Student: The target is PqqD, or coenzyme PQQ synthesis protein D, from Microbacteriaceae, and the binder is a nanobody.

Target sequence: MRVADGVGIEVDGDVVYAAPLPDGPIMVLQGVAALIWTVSAGLERGDVAGVVAERTGADVASIRADIDAFLREMLERGLLVED

Starting nanobody: QVQLQESGGGLVQAGGSLRLSCAASGNNARIDIFGWYRQAPGKERELVASISYGGSTIYADSVKGRFTISRDNAKNTVYLQMNSLKPEDTAVYYCAAEAPLPASTRFLGPAYIIYWGQGTQVTVSS

Modelled complex:
């Protein structure tokens, strides 16, 4: 997965801002949502949950649905793309 | 997903009044916070007023007592009543709406999206 062309990214501390340029809606991500966004670059969609589970200490089975729904939304909004 | 349409701008003499409206349409996401911002030529965009879903309001000091923000939650519409207008109020006025990401959960933490309108010109002549 990678950030879609024409999407601007700003990072301020632990907060990720992502928006279609020049005037698209601004997505604001904090906490685990920001982590999911950050680690998704360079991973296959199916691998993201395992990496997030390792980084957070969470059980992968208990978080997989949340991660899959988040990534589906990023793909539907055209913010992330699959290669 | 959410589209914002401003209306009610125009030309008015100093001391006059205008009422701005902004309707949110789209995927039926609840708008947690509406805001009005303005940008005068050569200046940065500044917050004018904001209102939460529950009705809590914030105003810029420069407009307090003259402007009133309100919202109709059933219509997903925010209003800005502008009274006692001054030439310094001349700007493009932008509607903003903050909505939670549909995928947000307790595990994911805070995640939201900010939508902007195209802006409406307000010009106050002396």
């Amino acid at each position: 997965m990678r950030v879609a062309d024409g999407v601007g990214i700003e990072v301020d501390g632990d907060v990720v801002y992502a928006a279609p340029l020049p005037d698209g809606p601004i997505m604001v991500l904090q906490g685990v949502a920001a982590l999911i966004w950050t680690v998704s670059a360079g991973l296959e969609r199916g691998d993201v949950a395992g990496v997030v589970a390792e980084r957070t200490g969470a059980d992968v089975a208990s978080i997989r649905a949340d991660i899959d729904a988040f990534l589906r939304e990023m793909l539907e909004r055209g913010l992330l793309v699959e290669d | 997903q959410v589209q914002l349409q401003e209306s009610g701008g125009g030309l008015v003499q100093a001391g006059g009044s205008l009422r701005l409206s902004c309707a949110a349409s789209g995927n039926n996401a609840r708008i947690d916070i509406f805001g009005w911002y303005r940008q005068a030529p050569g200046k940065e965009r500044e917050l004018v007023a904001s209102i939460s879903y529950g009705g809590s309001t914030i105003y810029a000091d420069s407009v307090k007592g003259r402007f009133t923000i309100s919202r109709d939650n059933a219509k997903n519409t925010v209003y800005l009543q502008m009274n006692s207008l001054k030439p310094e109020d001349t700007a493009v006025y932008y509607c903003a709406a903050e909505a939670p990401l549909p995928a947000s959960t307790r595990f994911l933490g805070p995640a939201y999206i900010i939508y902007w309108g195209q802006g409406t010109q307000v010009t106050v002549s002396s």

Where is the site?

Tutor: It spans the target's strand from Pro25 to Gln30 and nearby helices, including Val32, Ala33 and the stretch from Ile63 to Arg77. Numbering is sequential along each chain, with no antibody scheme, and positions 101 to 115 lie in the binder's CDR3 loop. Every structure and effect here is a computed prediction, not a measurement.

Student: Explain how arginine in place of the binder's Phe107 changes binding.

Tutor: It is predicted to erode binding. Phenylalanine nestles against the target's Val32, Val52, Ile63 and Ile67, while the mutant cannot be placed reliably. That greasy patch probably suits a charge poorly.

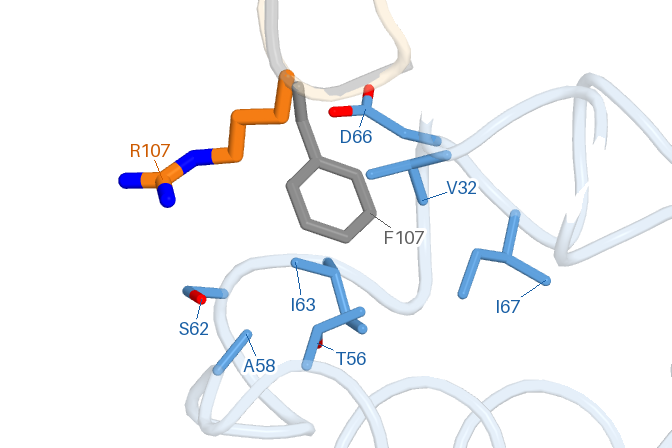
Arginine in place of Phe107 near the target's Val32, Ile63 and Ile67, with the old side chain gray, the new one orange and target residues blue. Dashes in these pictures mark polar contacts in a single prediction; the text follows the consensus of the predictions, so the two can differ.

Student: What's the binding outcome of isoleucine in place of Leu101, with glycine in place of Tyr112?

Tutor: A predicted reduction. Position 101 keeps the target's Met27 but trades Met74 and Arg77 for Phe70. Glycine retains the backbone hydrogen bond to the target's Val28 but has no ring to lay against it. Either edit could be responsible.

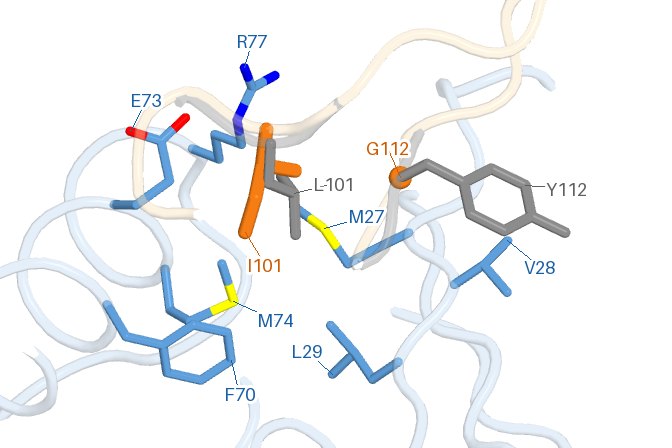
Isoleucine in place of Leu101 and glycine in place of Tyr112, with the target's Met27, Val28, Phe70 and Met74.

Student: What are isoleucine in place of Pro110 and valine in place of Ile114 likely to do?

Tutor: Likely enhance binding, the prediction says. Both positions keep their backbone bonds to the target's strand, 110 with Gln30 and 114 with Ile26. Ile110 also leans on Gln30, while Val114 gives up touching Val28. The added contact may help, though the edits come together. This mutant becomes the running best.

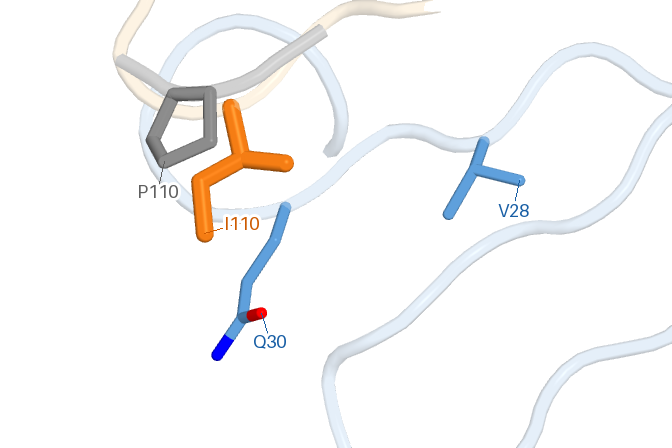
Isoleucine in place of Pro110, beside the target's Val28 and Gln30.

Student: How does phenylalanine in place of Leu108 change binding from there?

Tutor: It leaves predicted binding about as is. Leucine touches the target's Ala33 and Phe70 and bonds to Ala33's backbone, whereas phenylalanine finds no lasting partner. The binder's Ala103 and Thr105 lose hydrogen bonds too, but its Ser104 and Arg106 engage the target's Asp66, perhaps compensating. The running best stays.

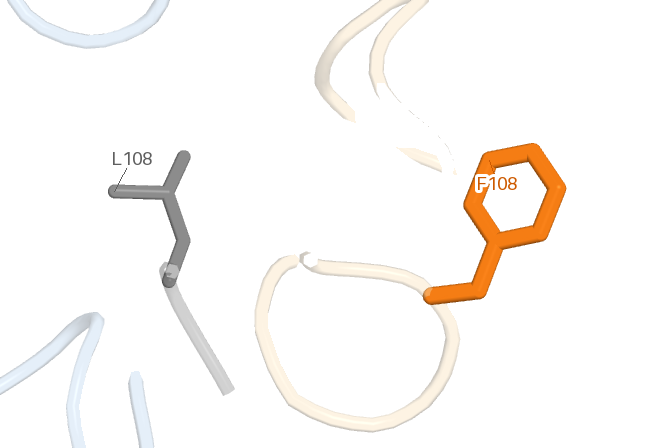
Phenylalanine in place of Leu108, with the old binder overlaid on the new pose and no target residue near enough to draw.

Student: What's the outcome of leucine in place of Ala103, with aspartate in place of Tyr112?

Tutor: A reduction in modelled binding. Leu103 reaches the target's Phe70 but loses the backbone bond to Glu73. Asp112 still pairs with the target's Val28 through its backbone, without tyrosine's side-chain contact. Crowding at 103 or lost cover at 112 could explain it.

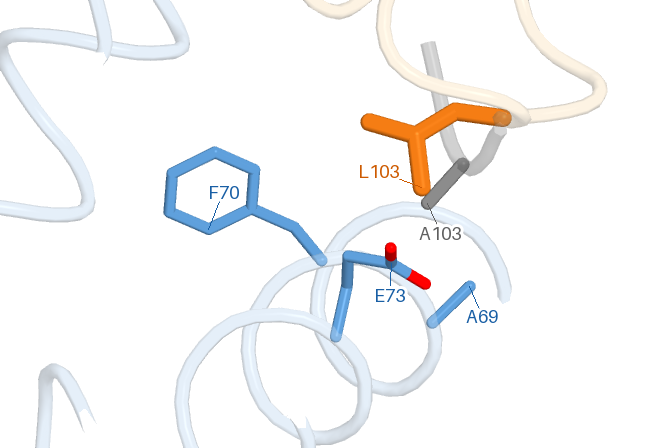
Leucine in place of Ala103, by the target's Ala69, Phe70 and Glu73.

Student: What are tyrosine in place of Phe107 and histidine in place of Tyr112 likely to do?

Tutor: Likely diminish predicted binding sharply. The old rings rest on the target's Val32 and Ile63, and on Val28, respectively; the mutant has no trustworthy pose. A hydroxyl may be unwelcome in the patch that also disfavors arginine, but histidine could share the blame.

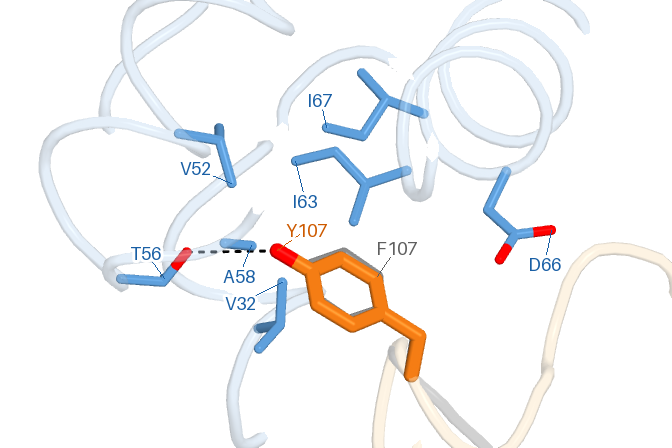
Tyrosine in place of Phe107, near the target's Val32, Val52, Ile63 and Ile67.

Student: Briefly, how does glycine in place of Ile110 change binding?

Tutor: It erodes predicted binding severely. The backbone bond to the target's Gln30 survives, but the side-chain contact goes. The binder's Leu108 also loses its bond to Ala33, and Leu101 its touch on Glu73, suggesting that flexible glycine loosens the loop.

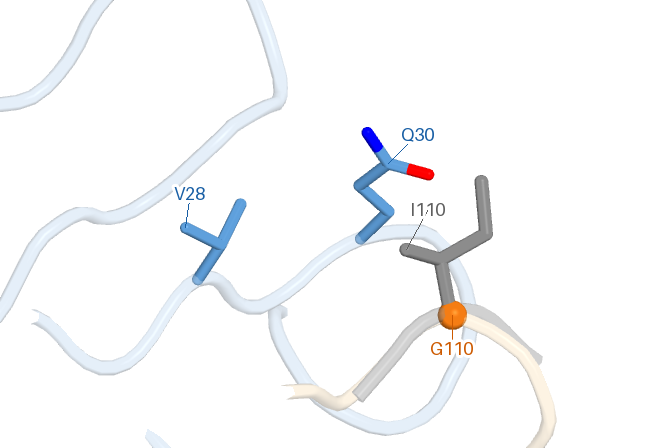
Glycine in place of Ile110, beside the target's Val28 and Gln30.

Student: And the outcome of asparagine in place of Ile110?

Tutor: A predicted reduction. Asparagine keeps isoleucine's contacts with the target's Gln30 and adds a hydrogen bond, while the binder's Phe107 gains Val52. The contacts don't explain the drop, though a nonpolar side chain may simply suit this spot better.

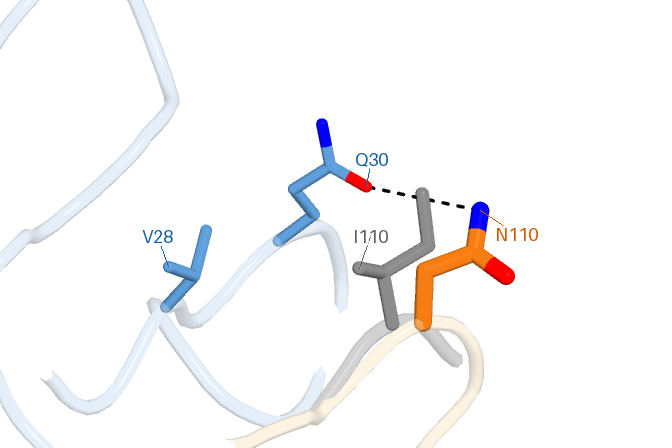
Asparagine in place of Ile110, beside the target's Val28 and Gln30.

Student: What's valine in place of Ile113 likely to do?

Tutor: Likely nothing to predicted binding. The shorter side chain lets go of the target's Ile26 and Arg77 but holds Pro25 and Met27, which seems sufficient. Ile113 stays.

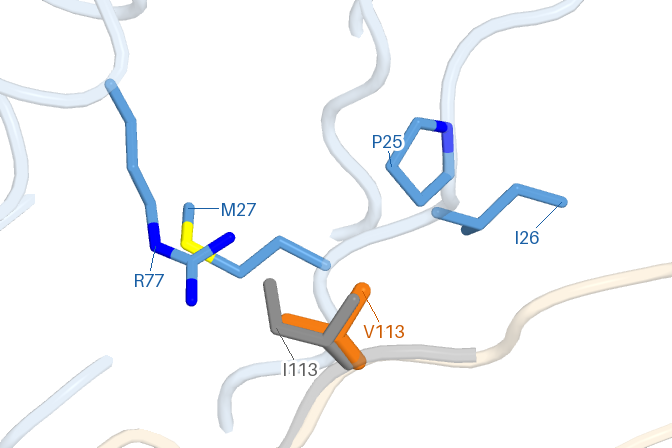
Valine in place of Ile113, with the target's Pro25, Ile26, Met27 and Arg77.

Student: How does proline in place of Tyr115 change binding?

Tutor: It is expected to erode binding greatly. Tyrosine lies against the target's Pro25, and with proline no dependable complex emerges. Proline removes the aromatic ring and may distort the backbone beside the binder's Val114, which pairs with the target's strand.

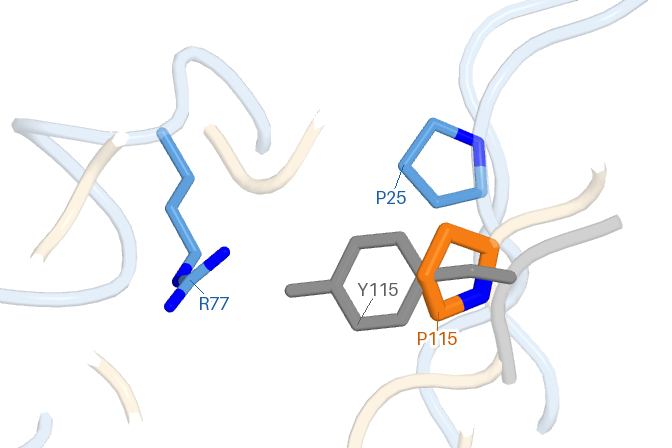
Proline in place of Tyr115, near the target's Pro25 and Arg77.

Student: What's the outcome of isoleucine in place of Thr105?

Tutor: A large predicted reduction. Threonine touches and hydrogen-bonds to the target's Asp66, while the mutant's placement is uncertain. A larger, oily side chain probably sits badly against that carboxylate.

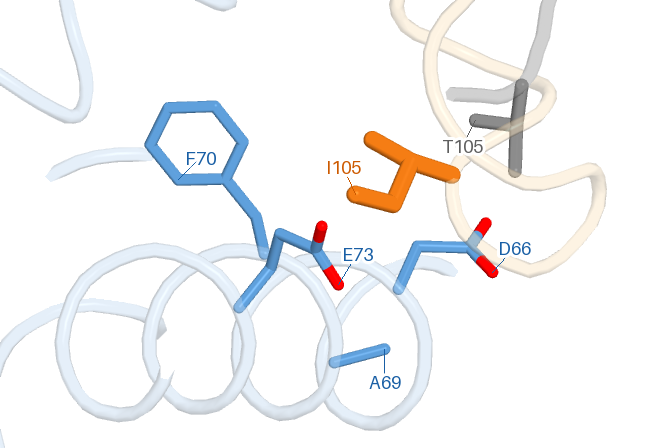
Isoleucine in place of Thr105, with the target's Asp66, Ala69, Phe70 and Glu73.

Student: What's arginine in place of Pro102 likely to do?

Tutor: Likely enhance predicted binding greatly. Proline merely touches the target's Glu73. Arginine, which has the backbone NH that proline lacks, makes a backbone hydrogen bond to Glu73 and a salt bridge with Glu76. These apparently outweigh the like charge of the target's nearby Arg77. The binder's Ala103 shifts its side-chain contact from Glu73 to Phe70, and Thr105 loses its bond to Asp66, so that bond seems dispensable. This is the new running best.

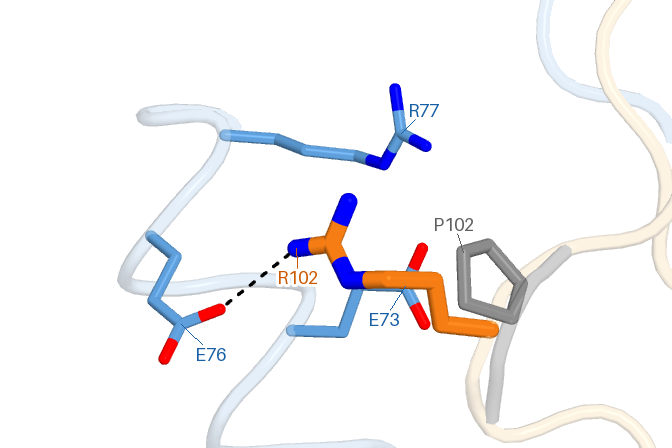
Arginine in place of Pro102, with the target's Glu73, Glu76 and Arg77.

Student: How do serine in place of Ala103 and proline in place of Arg106 change binding?

Tutor: They leave computed binding much as is. Serine keeps alanine's contacts and adds a hydrogen bond to the target's Glu73, and the binder's Thr105 regains its bond to Asp66. Neither residue at 106 holds the target. The extra bonds bring no evident gain, so neither edit is kept.

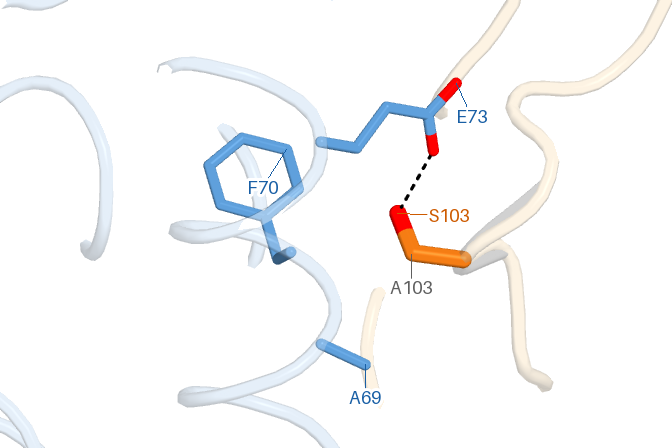
Serine in place of Ala103, by the target's Ala69, Phe70 and Glu73.

Student: What's the outcome of tryptophan in place of Leu108?

Tutor: A predicted reduction. Leucine's backbone bonds to the target's Val32 and Ala33 vanish, along with its Phe70 contact. As with phenylalanine, the binder's Ser104 and Arg106 turn to Asp66, but here Leu101, Ala103 and Thr105 lose contact with Met27, Phe70 and Asp66, respectively. Both rings seem to displace the loop, the larger at a net cost.

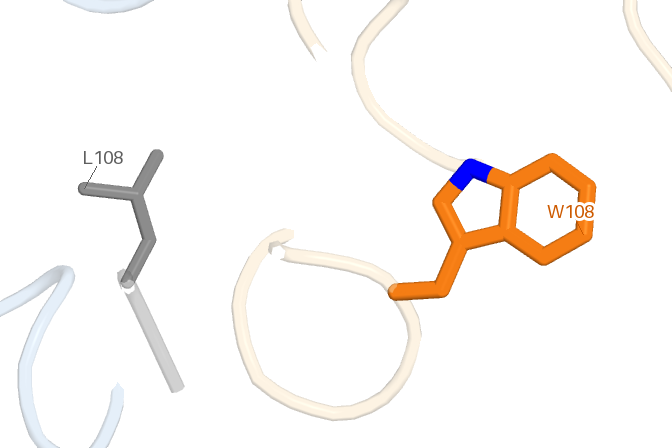
Tryptophan in place of Leu108, with the old binder overlaid on the new pose and no target residue near enough to draw.

Student: What's valine in place of the binder's Ala29 likely to do?

Tutor: Likely nothing, by the prediction. This position is in CDR1, and neither residue settles against the target. Alanine stays.

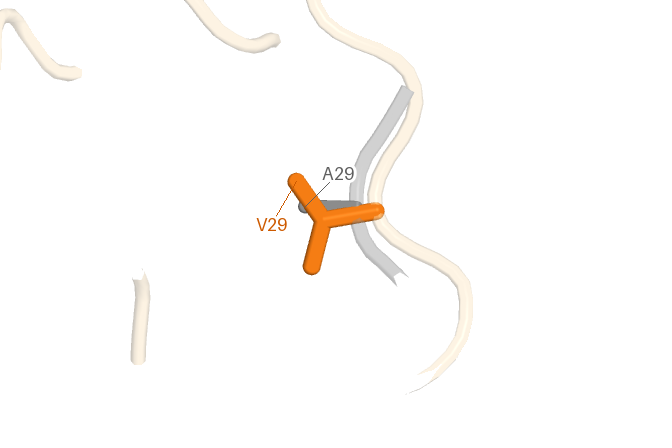
Valine in place of the binder's Ala29, with no target residue near enough to draw.

Student: How do threonine in place of Ile110 and lysine in place of Tyr112 change binding?

Tutor: They erode predicted binding steeply. Lysine preserves tyrosine's contacts with the target's Val28, but threonine slips off Gln30, and the binder's Leu108 loses its backbone bonds to Val32 and Ala33. Gains by the binder's Thr105 at Asp66 and Phe107 at Val52 and Ile67 don't make up for it. Trouble at 110 would fit the glycine and asparagine results, though lysine may contribute.

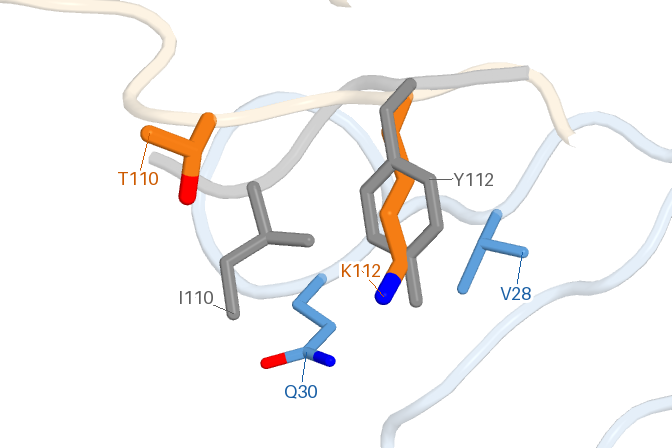
Threonine in place of Ile110 and lysine in place of Tyr112, with the target's Val28 and Gln30.

Student: Which design comes out best overall?

Tutor: The one carrying Arg102, Ile110 and Val114. Its interface is modelled confidently, and its predicted binding is far better than the start's.

Final nanobody: QVQLQESGGGLVQAGGSLRLSCAASGNNARIDIFGWYRQAPGKERELVASISYGGSTIYADSVKGRFTISRDNAKNTVYLQMNSLKPEDTAVYYCAAEAPLRASTRFLGIAYIVYWGQGTQVTVSS

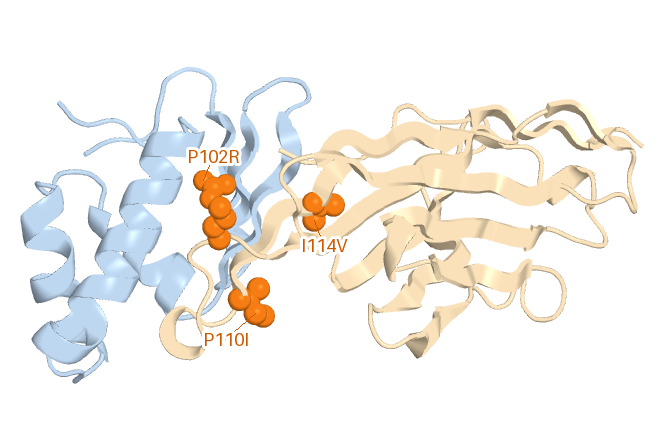
The whole final complex, with the target pale blue, the binder pale orange and side chains that differ from the start as orange spheres.

Student: So what does this target want from a binder?

Tutor: The predictions favor a CDR3 whose backbone at 110, 112 and 114 pairs with the target's Gln30, Val28 and Ile26. They favor nonpolar isoleucine at 110 and tyrosine at 115, and perhaps at 112, though that position never changes alone.

Against the target's helices, they favor arginine at 102 for Glu73 and Glu76, a small residue at 103 and threonine at 105 beside Asp66. Phenylalanine at 107 covers Val32 and Ile63, and leucines at 101 and 108 meet Phe70. They disfavor charge at 107, glycine or polar residues at 110, tryptophan at 108, isoleucine at 105 and proline at 115.